This document concerns a designed 71-residue minibinder and its target, methylated-DNA--[protein]-cysteine S-methyltransferase from Bacteroidota.

Target sequence: MEIICQKTIQTPLGEMIACAADQGICLLEFTDRKNIEKQFKSLSKVLNAEIVEKKHPHFIQLEKELKEYFEGKRQRFDVPLFTTGTEFQEKVWQLLCEIPMGEIRTYKQQSEFLGNPKAIRAVGTANGINKIAILIPCHRVIGSNGELVGYAGGTWRKQKLLELEKAILF
Starting binder sequence: MTEEELEFYKEKFERYFKMFIKDGGDPEKFLQFQYDRIIRRNKGEDKEEVLKFFAIFVKLVLEILLELLNQ

Here is the predicted structure of the unmutated complex.
Amino acid sequence: MEIICQKTIQTPLGEMIACAADQGICLLEFTDRKNIEKQFKSLSKVLNAEIVEKKHPHFIQLEKELKEYFEGKRQRFDVPLFTTGTEFQEKVWQLLCEIPMGEIRTYKQQSEFLGNPKAIRAVGTANGINKIAILIPCHRVIGSNGELVGYAGGTWRKQKLLELEKAILF
Amino acid sequence: MTEEELEFYKEKFERYFKMFIKDGGDPEKFLQFQYDRIIRRNKGEDKEEVLKFFAIFVKLVLEILLELLNQ
């Protein structure tokens, strides 16, 4: 059974919890996220791992980069990521990482970039189960009527992240 | 906010709105979501400034729609 390290991190938008394997950060979630227990169960099961409070070098890098991000001084994250999804989910999450800071896309655009314009709902579902908030920028995808739709950490955080990134004014 | 910053956000907003319309978005729903987000959620000290910027963006939406109807 593998060991996954976890650590609580304070941010301007609230308390987050991070998990790290040697390959990279595999979970970063707001602690009041809806269904956070499902995210932990999914991670533990897929990796056949026990999650323990323990130091990891990836947390040092993550905390530094998150601090710089919230201060408006960082546009890209260099900390390694370790995602645990289906082939389709991995493609969606990788495509999310291609959206630059300060930009937005619609769910329809993402499905078109994926090469499957009929997959709009499936793209939305994959966005919603993203375990690595902020670093995999699912908050940068919105509805075709400008609606924020949903965000597991709350739409108020989605709005704040987009404002911080200068994608929207308010 | 400087004039350069306002122009930056106006340009982004115009690009995004045109993108939403191209994707089949509904201008009325778009404006309703922006209104709901801005007015209902903004209880802060800057309410007058936020309403001013909202009015600027509404004007821009109407100008874009008029251009599209005249083409």
């Amino acid at each position: 059974m593998e060991i996954i390290c976890q650590k609580t991190i304070q941010t301007p938008l609230g308390e987050m919890i991070a998990c790290a394997a040697d390959q990279g950060i595999c979970l970063l979630e707001f602690t009041d996220r809806k269904n956070i227990e499902k995210q932990f169960k999914s991670l533990s099961k897929v990796l056949n791992a026990e999650i323990v409070e323990k130091k990891h070098p990836h947390f040092i890098q993550l905390e530094k980069e998150l601090k710089e991000y919230f201060e408006g001084k960082r546009q890209r994250f260099d900390v390694p990521l370790f995602t645990t999804g289906t082939e389709f989910q991995e493609k969606v999450w990788q495509l999310l990482c291609e959206i630059p800071m300060g930009e937005i896309r619609t769910y329809k655009q993402q499905s078109e970039f994926l090469g499957n314009p009929k997959a709009i709902r499936a793209v939305g579902t994959a966005n919603g189960i993203n375990k690595i908030a902020i670093l995999i920028p699912c908050h940068r995808v919105i509805g075709s009527n400008g609606e924020l739709v949903g965000y597991a950490g709350g739409t108020w955080r989605k709005q704040k992240l987009l404002e911080l990134e200068k994608a929207i004014l308010f | 906010m400087t004039e350069e910053e306002l122009e930056f956000y106006k340009e982004k907003f115009e690009r995004y709105f045109k993108m939403f319309i191209k994707d089949g978005g509904d201008p009325e729903k778009f404006l309703q979501f922006q209104y709901d987000r801005i007015i209902r959620r903004n209880k802060g000290e800057d309410k007058e400034e936020v309403l001013k910027f909202f009015a600027i963006f509404v004007k821009l939406v109407l100008e874009i729609l008029l251009e599209l109807l005249n083409q």

Every structure and every binding outcome here is computed by a structure prediction model; no assay has measured any of it.

Problem (trial 1): The baseline is the starting design. Two mutations go into the binder together: phenylalanine 20 to isoleucine, in helix 1, and phenylalanine 30 to glutamine, in helix 2. Phe20 lies against the target's Thr106, Ile142, Ser144 and Gly146, and Phe30 covers the target's Asn145 and Gly146. Does this pair make the binder bind the target better?

Solution: No, it is predicted to bind far worse, and the baseline stands. Ile20 now meets only the target's Asn145, and Gln30 just grazes that same residue. At the other end of the site, the binder's Phe53 loses the target's Phe170 and its Phe57 loses Leu169. The likely reason is the nonpolar contact given up overall; the trial cannot say which mutation costs more.

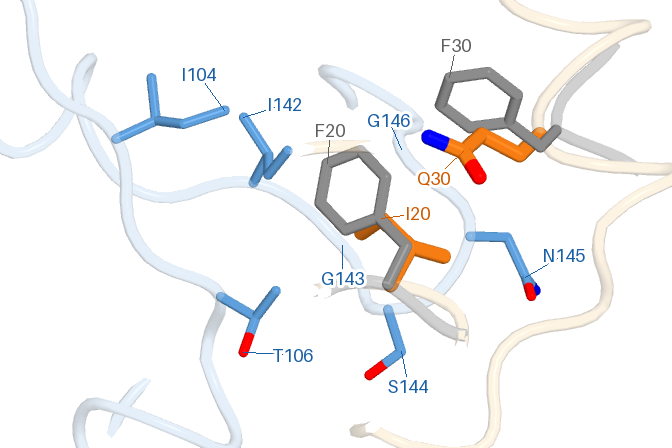
Close-up of phenylalanine 20 to isoleucine and phenylalanine 30 to glutamine, with the old side chains in gray, the new ones in orange and target residues including Thr106, Ile142, Ser144, Asn145 and Gly146 in blue. Here and below, any dashes link polar atoms that lie close in one sampled model; the text goes by what most predictions agree on, which may be fewer bonds.

Problem (trial 2): The mutations are tyrosine 9 to phenylalanine, in helix 1, and arginine 37 to aspartate, in helix 2. Tyr9 sits against the target's Lys166, Ile168 and Leu169. Arg37 lies along the target's Leu148 and Gln159 and hydrogen-bonds to the backbone of Phe170. Rate the pair as positive, negative or null for affinity.

Solution: Negative, most likely, and by a large margin in the prediction. The baseline is unchanged. The model does not settle on a placement for this variant, so there are no new contacts to read. A plausible reason is that aspartate is shorter than arginine and carries the opposite charge, so it cannot stand in for it. The loss of tyrosine's hydroxyl at position 9 may also matter.

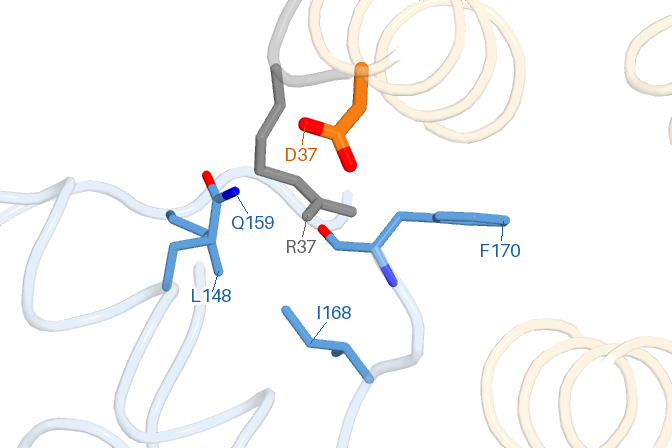
Close-up of arginine 37 to aspartate, with the target's Leu148, Gln159, Ile168 and Phe170.

Problem (trial 3): The mutations are aspartate 23 to histidine, near the end of helix 1, and phenylalanine 57 to tryptophan, in helix 3. Asp23 hydrogen-bonds to the target's Thr106 and rests against Lys108. Phe57 touches the target's Leu169 and Phe170. Which better describes the variant: a stronger binder than the baseline, or a weaker one?

Solution: A weaker one, by prediction, so the baseline stays. His23 keeps its contact with the target's Lys108 and gains Gln109 and a hydrogen bond to Glu112, but loses the bond to Thr106. Trp57 keeps Leu169 and loses Phe170. One likely factor is that aspartate's negative charge suits the neighborhood of a lysine better than histidine does. The share owed to tryptophan is unknown.

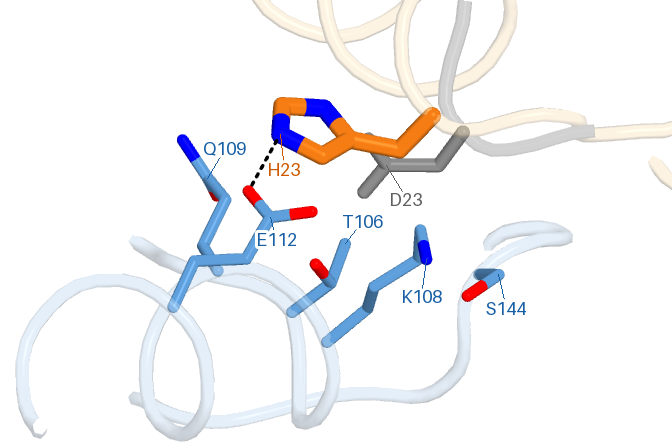
Close-up of aspartate 23 to histidine, with the target's Thr106, Lys108, Gln109, Glu112 and Ser144.

Problem (trial 4): The mutations are aspartate 23 to serine and arginine 41 to lysine, the latter in the loop after helix 2. Asp23 has the contacts just described, with the target's Thr106 and Lys108. Arg41 hydrogen-bonds to the target's Thr155. Does this pair make the binder bind the target better?

Solution: No, the prediction is worse binding, and the baseline is kept. Ser23 still hydrogen-bonds to the target's Thr106 but no longer reaches Lys108. Lys41 forms a salt bridge with the target's Glu163 and touches Phe170, while sitting near the like charge of Lys160. The binder's Met19 also gains Arg105. Losing a negative charge beside Lys108 is a reasonable suspect, though the two mutations are not separated.

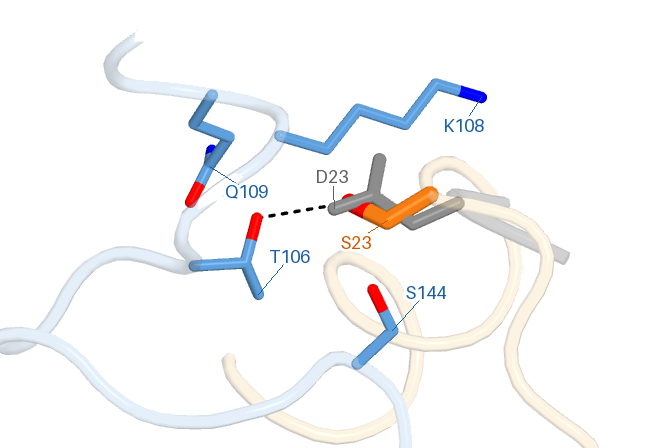
Close-up of aspartate 23 to serine, with the target's Thr106, Lys108, Gln109 and Ser144.

Problem (trial 5): The mutations are phenylalanine 33 to arginine, in helix 2, and arginine 41 to methionine, in the following loop. Phe33 lies against the target's Asn145 and Glu147, and Arg41 hydrogen-bonds to the target's Thr155. Rate the pair as positive, negative or null for affinity.

Solution: Negative, most likely, and strongly so in the prediction. Nothing is carried forward. The model finds no reliable placement, so the new contacts are unknown. An arginine near Glu147 might look attractive on charge alone, but it gives up the aromatic ring at position 33, which is the likelier source of trouble. The lost charge at position 41 may contribute.

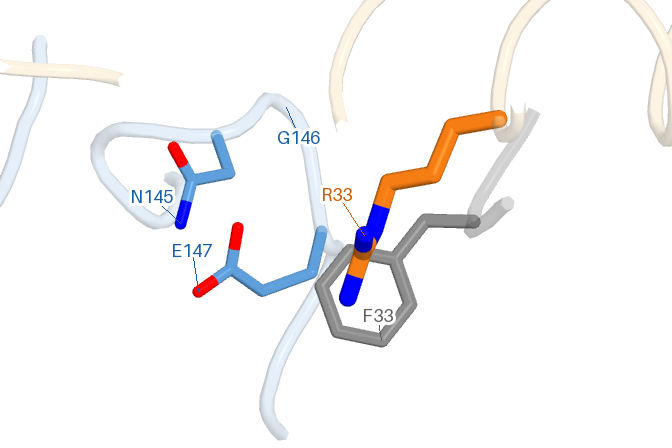
Close-up of phenylalanine 33 to arginine, with the target's Asn145, Gly146 and Glu147.

Problem (trial 6): Three mutations come together: phenylalanine 8 to leucine and aspartate 23 to serine, both in helix 1, and phenylalanine 33 to leucine, in helix 2. Phe8 rests on the target's Lys166, Asp23 engages Thr106 and Lys108, and Phe33 covers Asn145 and Glu147. Which better describes the variant: a stronger binder than the baseline, or a weaker one?

Solution: A weaker one, according to the prediction, and the baseline remains. Leu8 shifts from the target's Lys166 to Leu169. Ser23 keeps both of its partners and adds a backbone hydrogen bond to Ser144. Leu33 trades Asn145 for Gly146. The binder's Arg37 gains contacts with Gly146 and Phe170, but Met1 loses Leu169, and Tyr9 loses Lys166 and Ile168 while gaining Phe170. Losing two aromatic rings and a negative charge probably outweighs the gains.

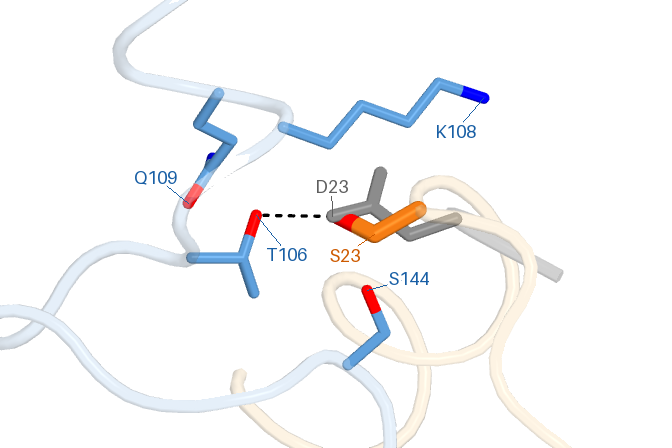
Close-up of aspartate 23 to serine, with the target's Thr106, Lys108, Gln109 and Ser144.

Problem (trial 7): The mutations are methionine 19 to histidine, in helix 1, arginine 41 to tyrosine, in the loop, and phenylalanine 57 to histidine, in helix 3. Met19 touches the target's Ile104 and Gln109, Arg41 hydrogen-bonds to Thr155, and Phe57 lies against Leu169 and Phe170. Does this set make the binder bind the target better?

Solution: No, it is expected to bind far worse, and the baseline is unchanged. No trustworthy placement emerges, so the contacts cannot be compared. Histidine is more polar than either methionine or phenylalanine, which may suit positions 19 and 57 poorly. The three effects remain tangled.

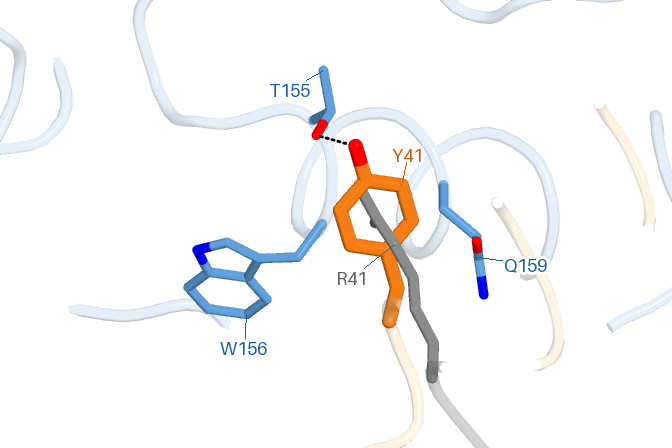
Close-up of arginine 41 to tyrosine, with the target's Thr155, Trp156 and Gln159.

Problem (trial 8): The mutations are phenylalanine 8 to tyrosine, in helix 1, isoleucine 38 to leucine, in helix 2, and phenylalanine 53 to tyrosine, in helix 3. Phe8 rests on the target's Lys166, Ile38 on Phe170, and Phe53 on Leu169 and Phe170. Rate the set as positive, negative or null for affinity.

Solution: Positive, most likely. All three mutations are carried forward into a new baseline. Tyr8 keeps its contact with the target's Lys166 and adds a hydrogen bond to that residue's backbone. Leu38 still meets Phe170, while Tyr53 has no lasting contact. The binder's Arg37 gains a hydrogen bond to the backbone of Gly146 and contact with Phe170; Phe30 loses Gly146. Tyrosine 8 keeps the ring and adds a polar group, which may help, but the gain belongs to the set.

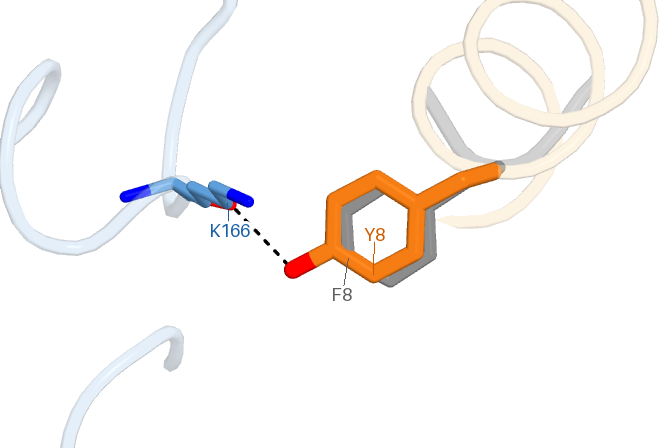
Close-up of phenylalanine 8 to tyrosine, with the target's Lys166.

Problem (trial 9): On the new baseline, the mutations are phenylalanine 20 to valine, in helix 1, and leucine 69 to lysine, near the end of helix 3. Phe20 touches the target's Thr106, Ile142, Ser144 and Gly146. Leu69 has no steady contact with the target. Which better describes the variant: a stronger binder than the baseline, or a weaker one?

Solution: A stronger one, by prediction, and both mutations join the baseline. Val20 meets only the target's Asn145, and Lys69 still touches nothing on the target. Nearby, the binder's Met19 gains Arg105 and Thr106, and Asp23 gains packing against Thr106, while Lys12 loses Ala167. The smaller side chain may let its neighbors sit closer, but the contacts do not clearly explain the gain.

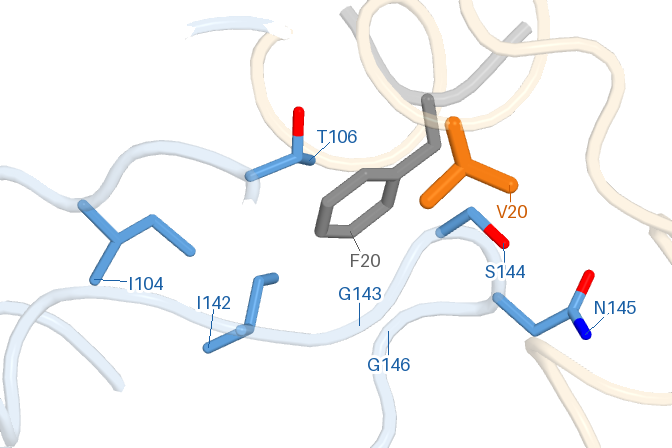
Close-up of phenylalanine 20 to valine, with target residues including Ile104, Thr106, Ile142, Ser144, Asn145 and Gly146.

Problem (trial 10): The mutations are arginine 15 to lysine and methionine 19 to threonine, both in helix 1, and arginine 41 to tryptophan, in the loop. Arg15 forms a salt bridge with the target's Glu103. Met19 lies against Ile104, Arg105, Thr106 and Gln109. Arg41 now pairs with Glu163 and touches Phe170. Does this set make the binder bind the target better?

Solution: No, it is predicted to bind far worse, and the baseline holds. Lys15 keeps the salt bridge with the target's Glu103. Thr19 makes only marginal contact, and Trp41 keeps Phe170 but loses Glu163. Elsewhere, Met1 loses Leu169, Tyr8 its hydrogen bond to the backbone of Lys166, and Phe30 Asn145. Threonine is shorter than methionine and tryptophan has no charge for Glu163; either could be to blame.

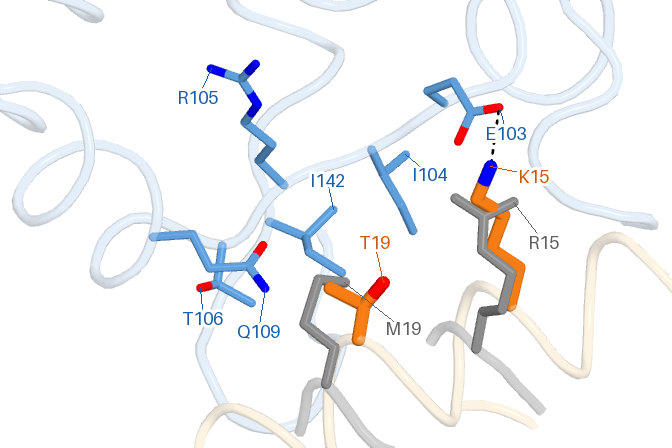
Close-up of methionine 19 to threonine and arginine 15 to lysine, with the target's Glu103, Ile104, Arg105, Thr106, Gln109 and Ile142.

Problem (trial 11): The mutations are tyrosine 16 to leucine, in helix 1, and leucine 38 to alanine, in helix 2. Tyr16 lies against the target's Ile104 and Ala167 and hydrogen-bonds to the backbone of Ala167. Leu38 touches Phe170. Rate the pair as positive, negative or null for affinity.

Solution: Positive, most likely, and both mutations enter the baseline. Leu16 makes only faint contact with the target's Ile104 and Ile142, and Ala38 still meets Phe170. The binder's Arg41 swaps its salt bridge with Glu163 for a hydrogen bond to the backbone of Leu169. On paper the pair gives up contacts, so the contacts do not explain the predicted gain.

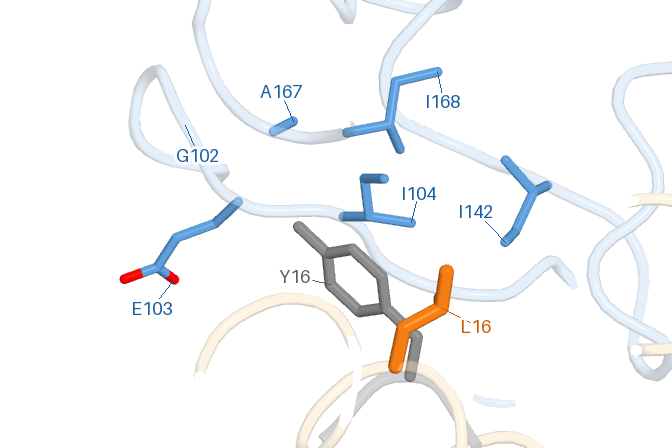
Close-up of tyrosine 16 to leucine, with the target's Gly102, Glu103, Ile104, Ile142, Ala167 and Ile168.

Problem (trial 12): The mutations are arginine 41 to lysine, in the loop, and isoleucine 64 to valine, in helix 3. Arg41 hydrogen-bonds to the backbone of the target's Leu169, and Ile64 has no steady target contact. Which better describes the variant: a stronger binder than the baseline, or a weaker one?

Solution: Neither; the two are predicted to bind about equally, and the baseline is kept. Lys41 gives up the hydrogen bond but pairs with the target's Glu163 and touches Phe170. Val64 stays out of contact. Lysine keeps the positive charge, which probably accounts for the small effect.

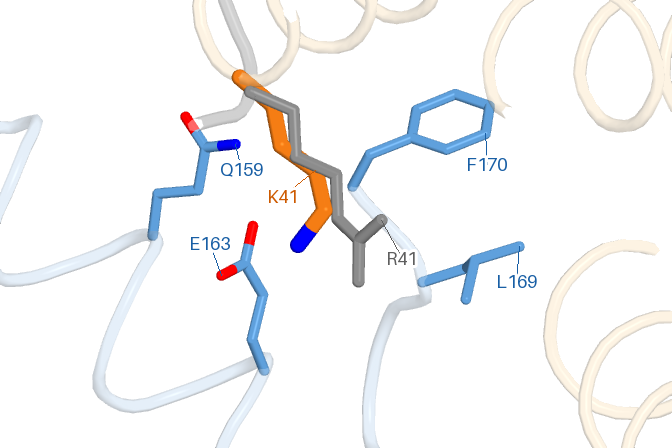
Close-up of arginine 41 to lysine, with the target's Gln159, Glu163, Leu169 and Phe170.

Problem (trial 13): The mutations are glutamine 32 to lysine, in helix 2, and arginine 41 to lysine. Gln32 has no steady target contact, and Arg41 hydrogen-bonds to the backbone of the target's Leu169. Does this pair make the binder bind the target better?

Solution: No, binding is predicted to stay about the same, and neither mutation is carried forward. Lys32 remains clear of the target. Lys41 pairs with Glu163 and touches Leu169 and Phe170. The binder's Arg37, through its backbone, and Arg40 gain hydrogen bonds to Gln159, while Met19 loses Ile104 and Asp23 loses a backbone hydrogen bond to Lys108. Preserved charge at position 41 and these offsetting shifts fit a null result.

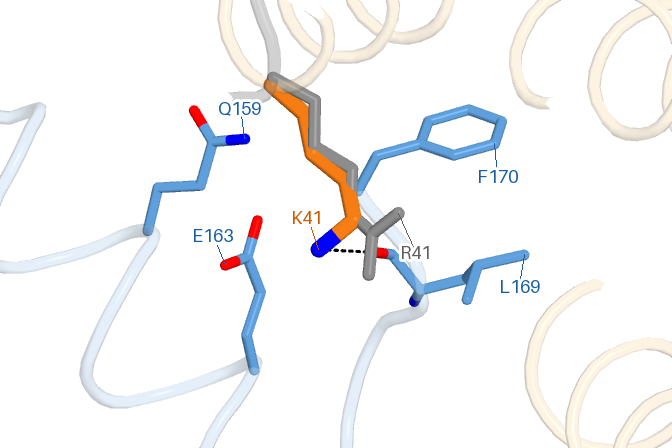
Close-up of arginine 41 to lysine, with the target's Gln159, Glu163, Leu169 and Phe170.

Problem (trial 14): Three mutations fall in helix 2: phenylalanine 30 to leucine, arginine 37 to histidine and alanine 38 to tyrosine. Phe30 covers the target's Asn145 and Gly146. Arg37 hydrogen-bonds to the backbones of Gly146 and Phe170 and lies against Leu148, Gln159 and Phe170. Ala38 touches Phe170. Rate the set as positive, negative or null for affinity.

Solution: Negative, most likely, with a large predicted loss. The baseline stays. The model gives no dependable placement, so what replaces the old contacts is unknown. Histidine is shorter than arginine and tyrosine is much bulkier than alanine, so lost reach and crowding are both plausible, as is the missing ring at position 30.

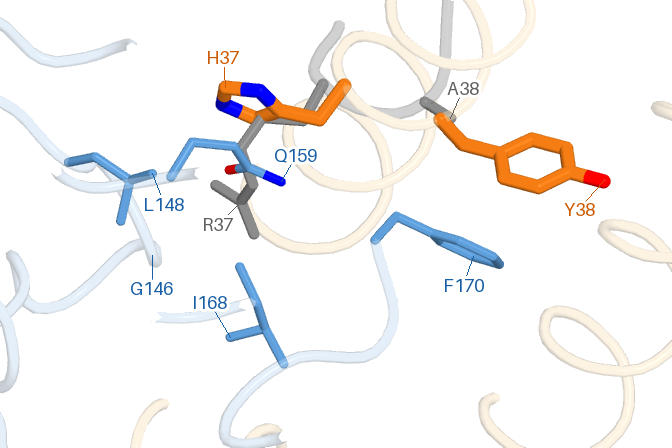
Close-up of arginine 37 to histidine and alanine 38 to tyrosine, with the target's Gly146, Leu148, Gln159, Ile168 and Phe170.

Problem (trial 15): The mutations are phenylalanine 30 to tyrosine, in helix 2, and phenylalanine 57 to isoleucine, in helix 3. Phe30 covers the target's Asn145 and Gly146, and Phe57 lies against Leu169 and Phe170. Which better describes the variant: a stronger binder than the baseline, or a weaker one?

Solution: A weaker one, and much weaker by prediction; the baseline is unchanged. Tyr30 keeps both of its target contacts. Ile57 keeps Phe170 but loses Leu169. The binder's Leu16 gains Ile104 and Ile142, while Met19 loses Ile104 and Val50 loses Phe170. The missing ring at position 57 is the more visible loss, but tyrosine 30 cannot be cleared.

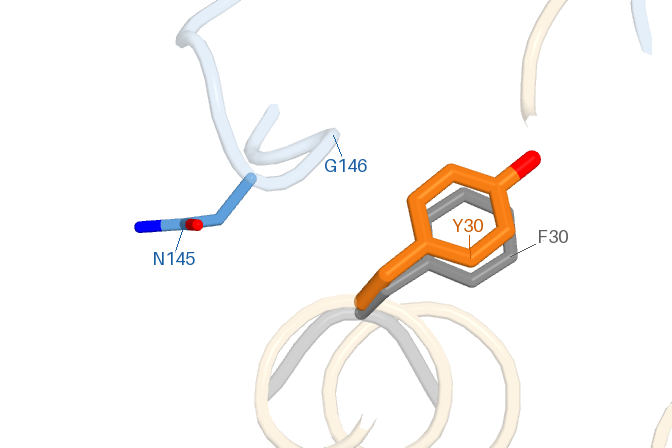
Close-up of phenylalanine 30 to tyrosine, with the target's Asn145 and Gly146.

Problem (trial 16): The mutations are valine 20 to threonine, in helix 1, and valine 50 to methionine, in helix 3. Val20 touches the target's Ser144 and Asn145, and Val50 touches Phe170. Does this pair make the binder bind the target better?

Solution: No, binding is predicted to stay about the same, and the baseline is kept. Thr20 holds on to Ser144 but not Asn145, and Met50 still meets Phe170. The binder's Leu16 gains Ile142 and Asp23 gains Ser144. Threonine is close to valine in size, which fits the small effect.

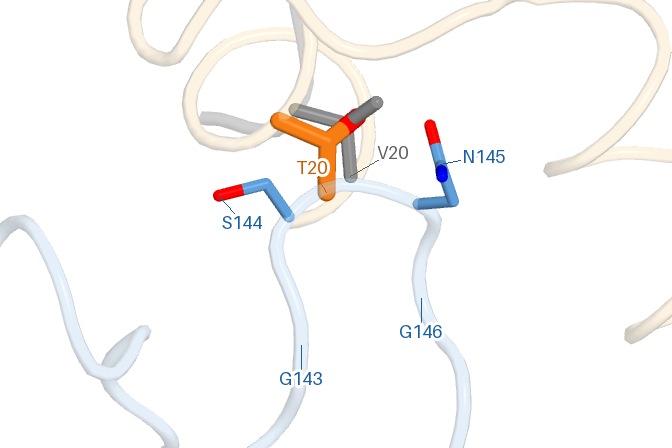
Close-up of valine 20 to threonine, with the target's Gly143, Ser144, Asn145 and Gly146.

Problem (trial 17): The mutations are phenylalanine 54 to asparagine and phenylalanine 57 to tryptophan, both in helix 3. Phe54 lies against the target's Phe170, and Phe57 against Leu169 and Phe170. Rate the pair as positive, negative or null for affinity.

Solution: Negative, most likely, and by a wide predicted margin, so the baseline stands. Neither Asn54 nor Trp57 keeps a steady target contact. The binder's Tyr53 gains Phe170 and Leu16 gains Ile104, but Arg37 loses Leu148, Arg41 its hydrogen bond to the backbone of Leu169, and Val50 Phe170. Polar asparagine is a poor match for a nonpolar patch, and tryptophan may be too large for phenylalanine's place.

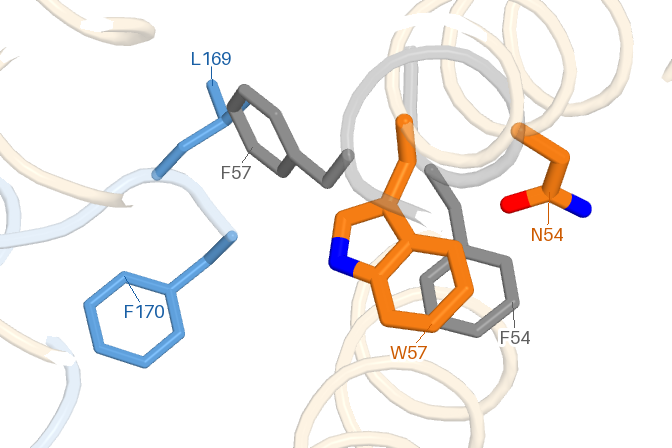
Close-up of phenylalanine 57 to tryptophan and phenylalanine 54 to asparagine, with the target's Leu169 and Phe170.

The overall best is therefore the baseline from trial 11, predicted to bind far better than the starting design. It carries tyrosine 8, leucine 16, valine 20, alanine 38, tyrosine 53 and lysine 69.

Final binder sequence: MTEEELEYYKEKFERLFKMVIKDGGDPEKFLQFQYDRAIRRNKGEDKEEVLKYFAIFVKLVLEILLELKNQ

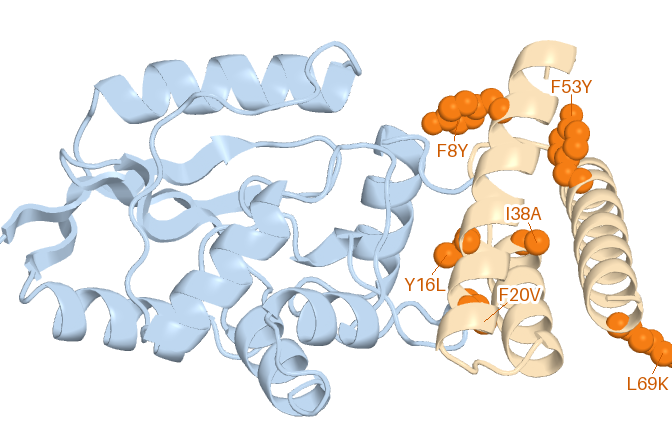
The whole final complex, with the target in pale blue, the binder in pale orange and the side chains that differ from the start as orange spheres.

What does this target want from a binder? The predictions favor aromatic side chains in two places. Phenylalanines 30 and 33 cover the target's loop at Asn145 to Glu147, and phenylalanines 54 and 57 cover its tail at Leu169 and Phe170. Every replacement tried at these four positions comes with a predicted loss, including tyrosine at 30 and tryptophan at 57, though always alongside another mutation. Near the tail's Lys166, position 8 favors an aromatic residue, with tyrosine in the best design.

Charge and reach matter between these patches. Arginine 37 spans from Gly146 to Phe170, and both aspartate and histidine there accompany large predicted losses. Aspartate 23 suits Thr106 and Lys108 better than serine or histidine appears to. Position 41 favors a positive charge: lysine is roughly neutral in two later trials, while methionine, tyrosine and tryptophan appear only in much weaker variants. Methionine 19 is best left long and nonpolar, since histidine and threonine both coincide with large losses.

Bulk is not always welcome. Valine or threonine serves at position 20 in the later designs, although isoleucine appears in a losing pair, and alanine or leucine serves at 38, where tyrosine does not. The things to avoid are polar replacements in the aromatic patches, a reversed charge at 37 and added bulk at 38. Because no mutation was tried alone, each lesson is a predicted tendency and not a proven rule.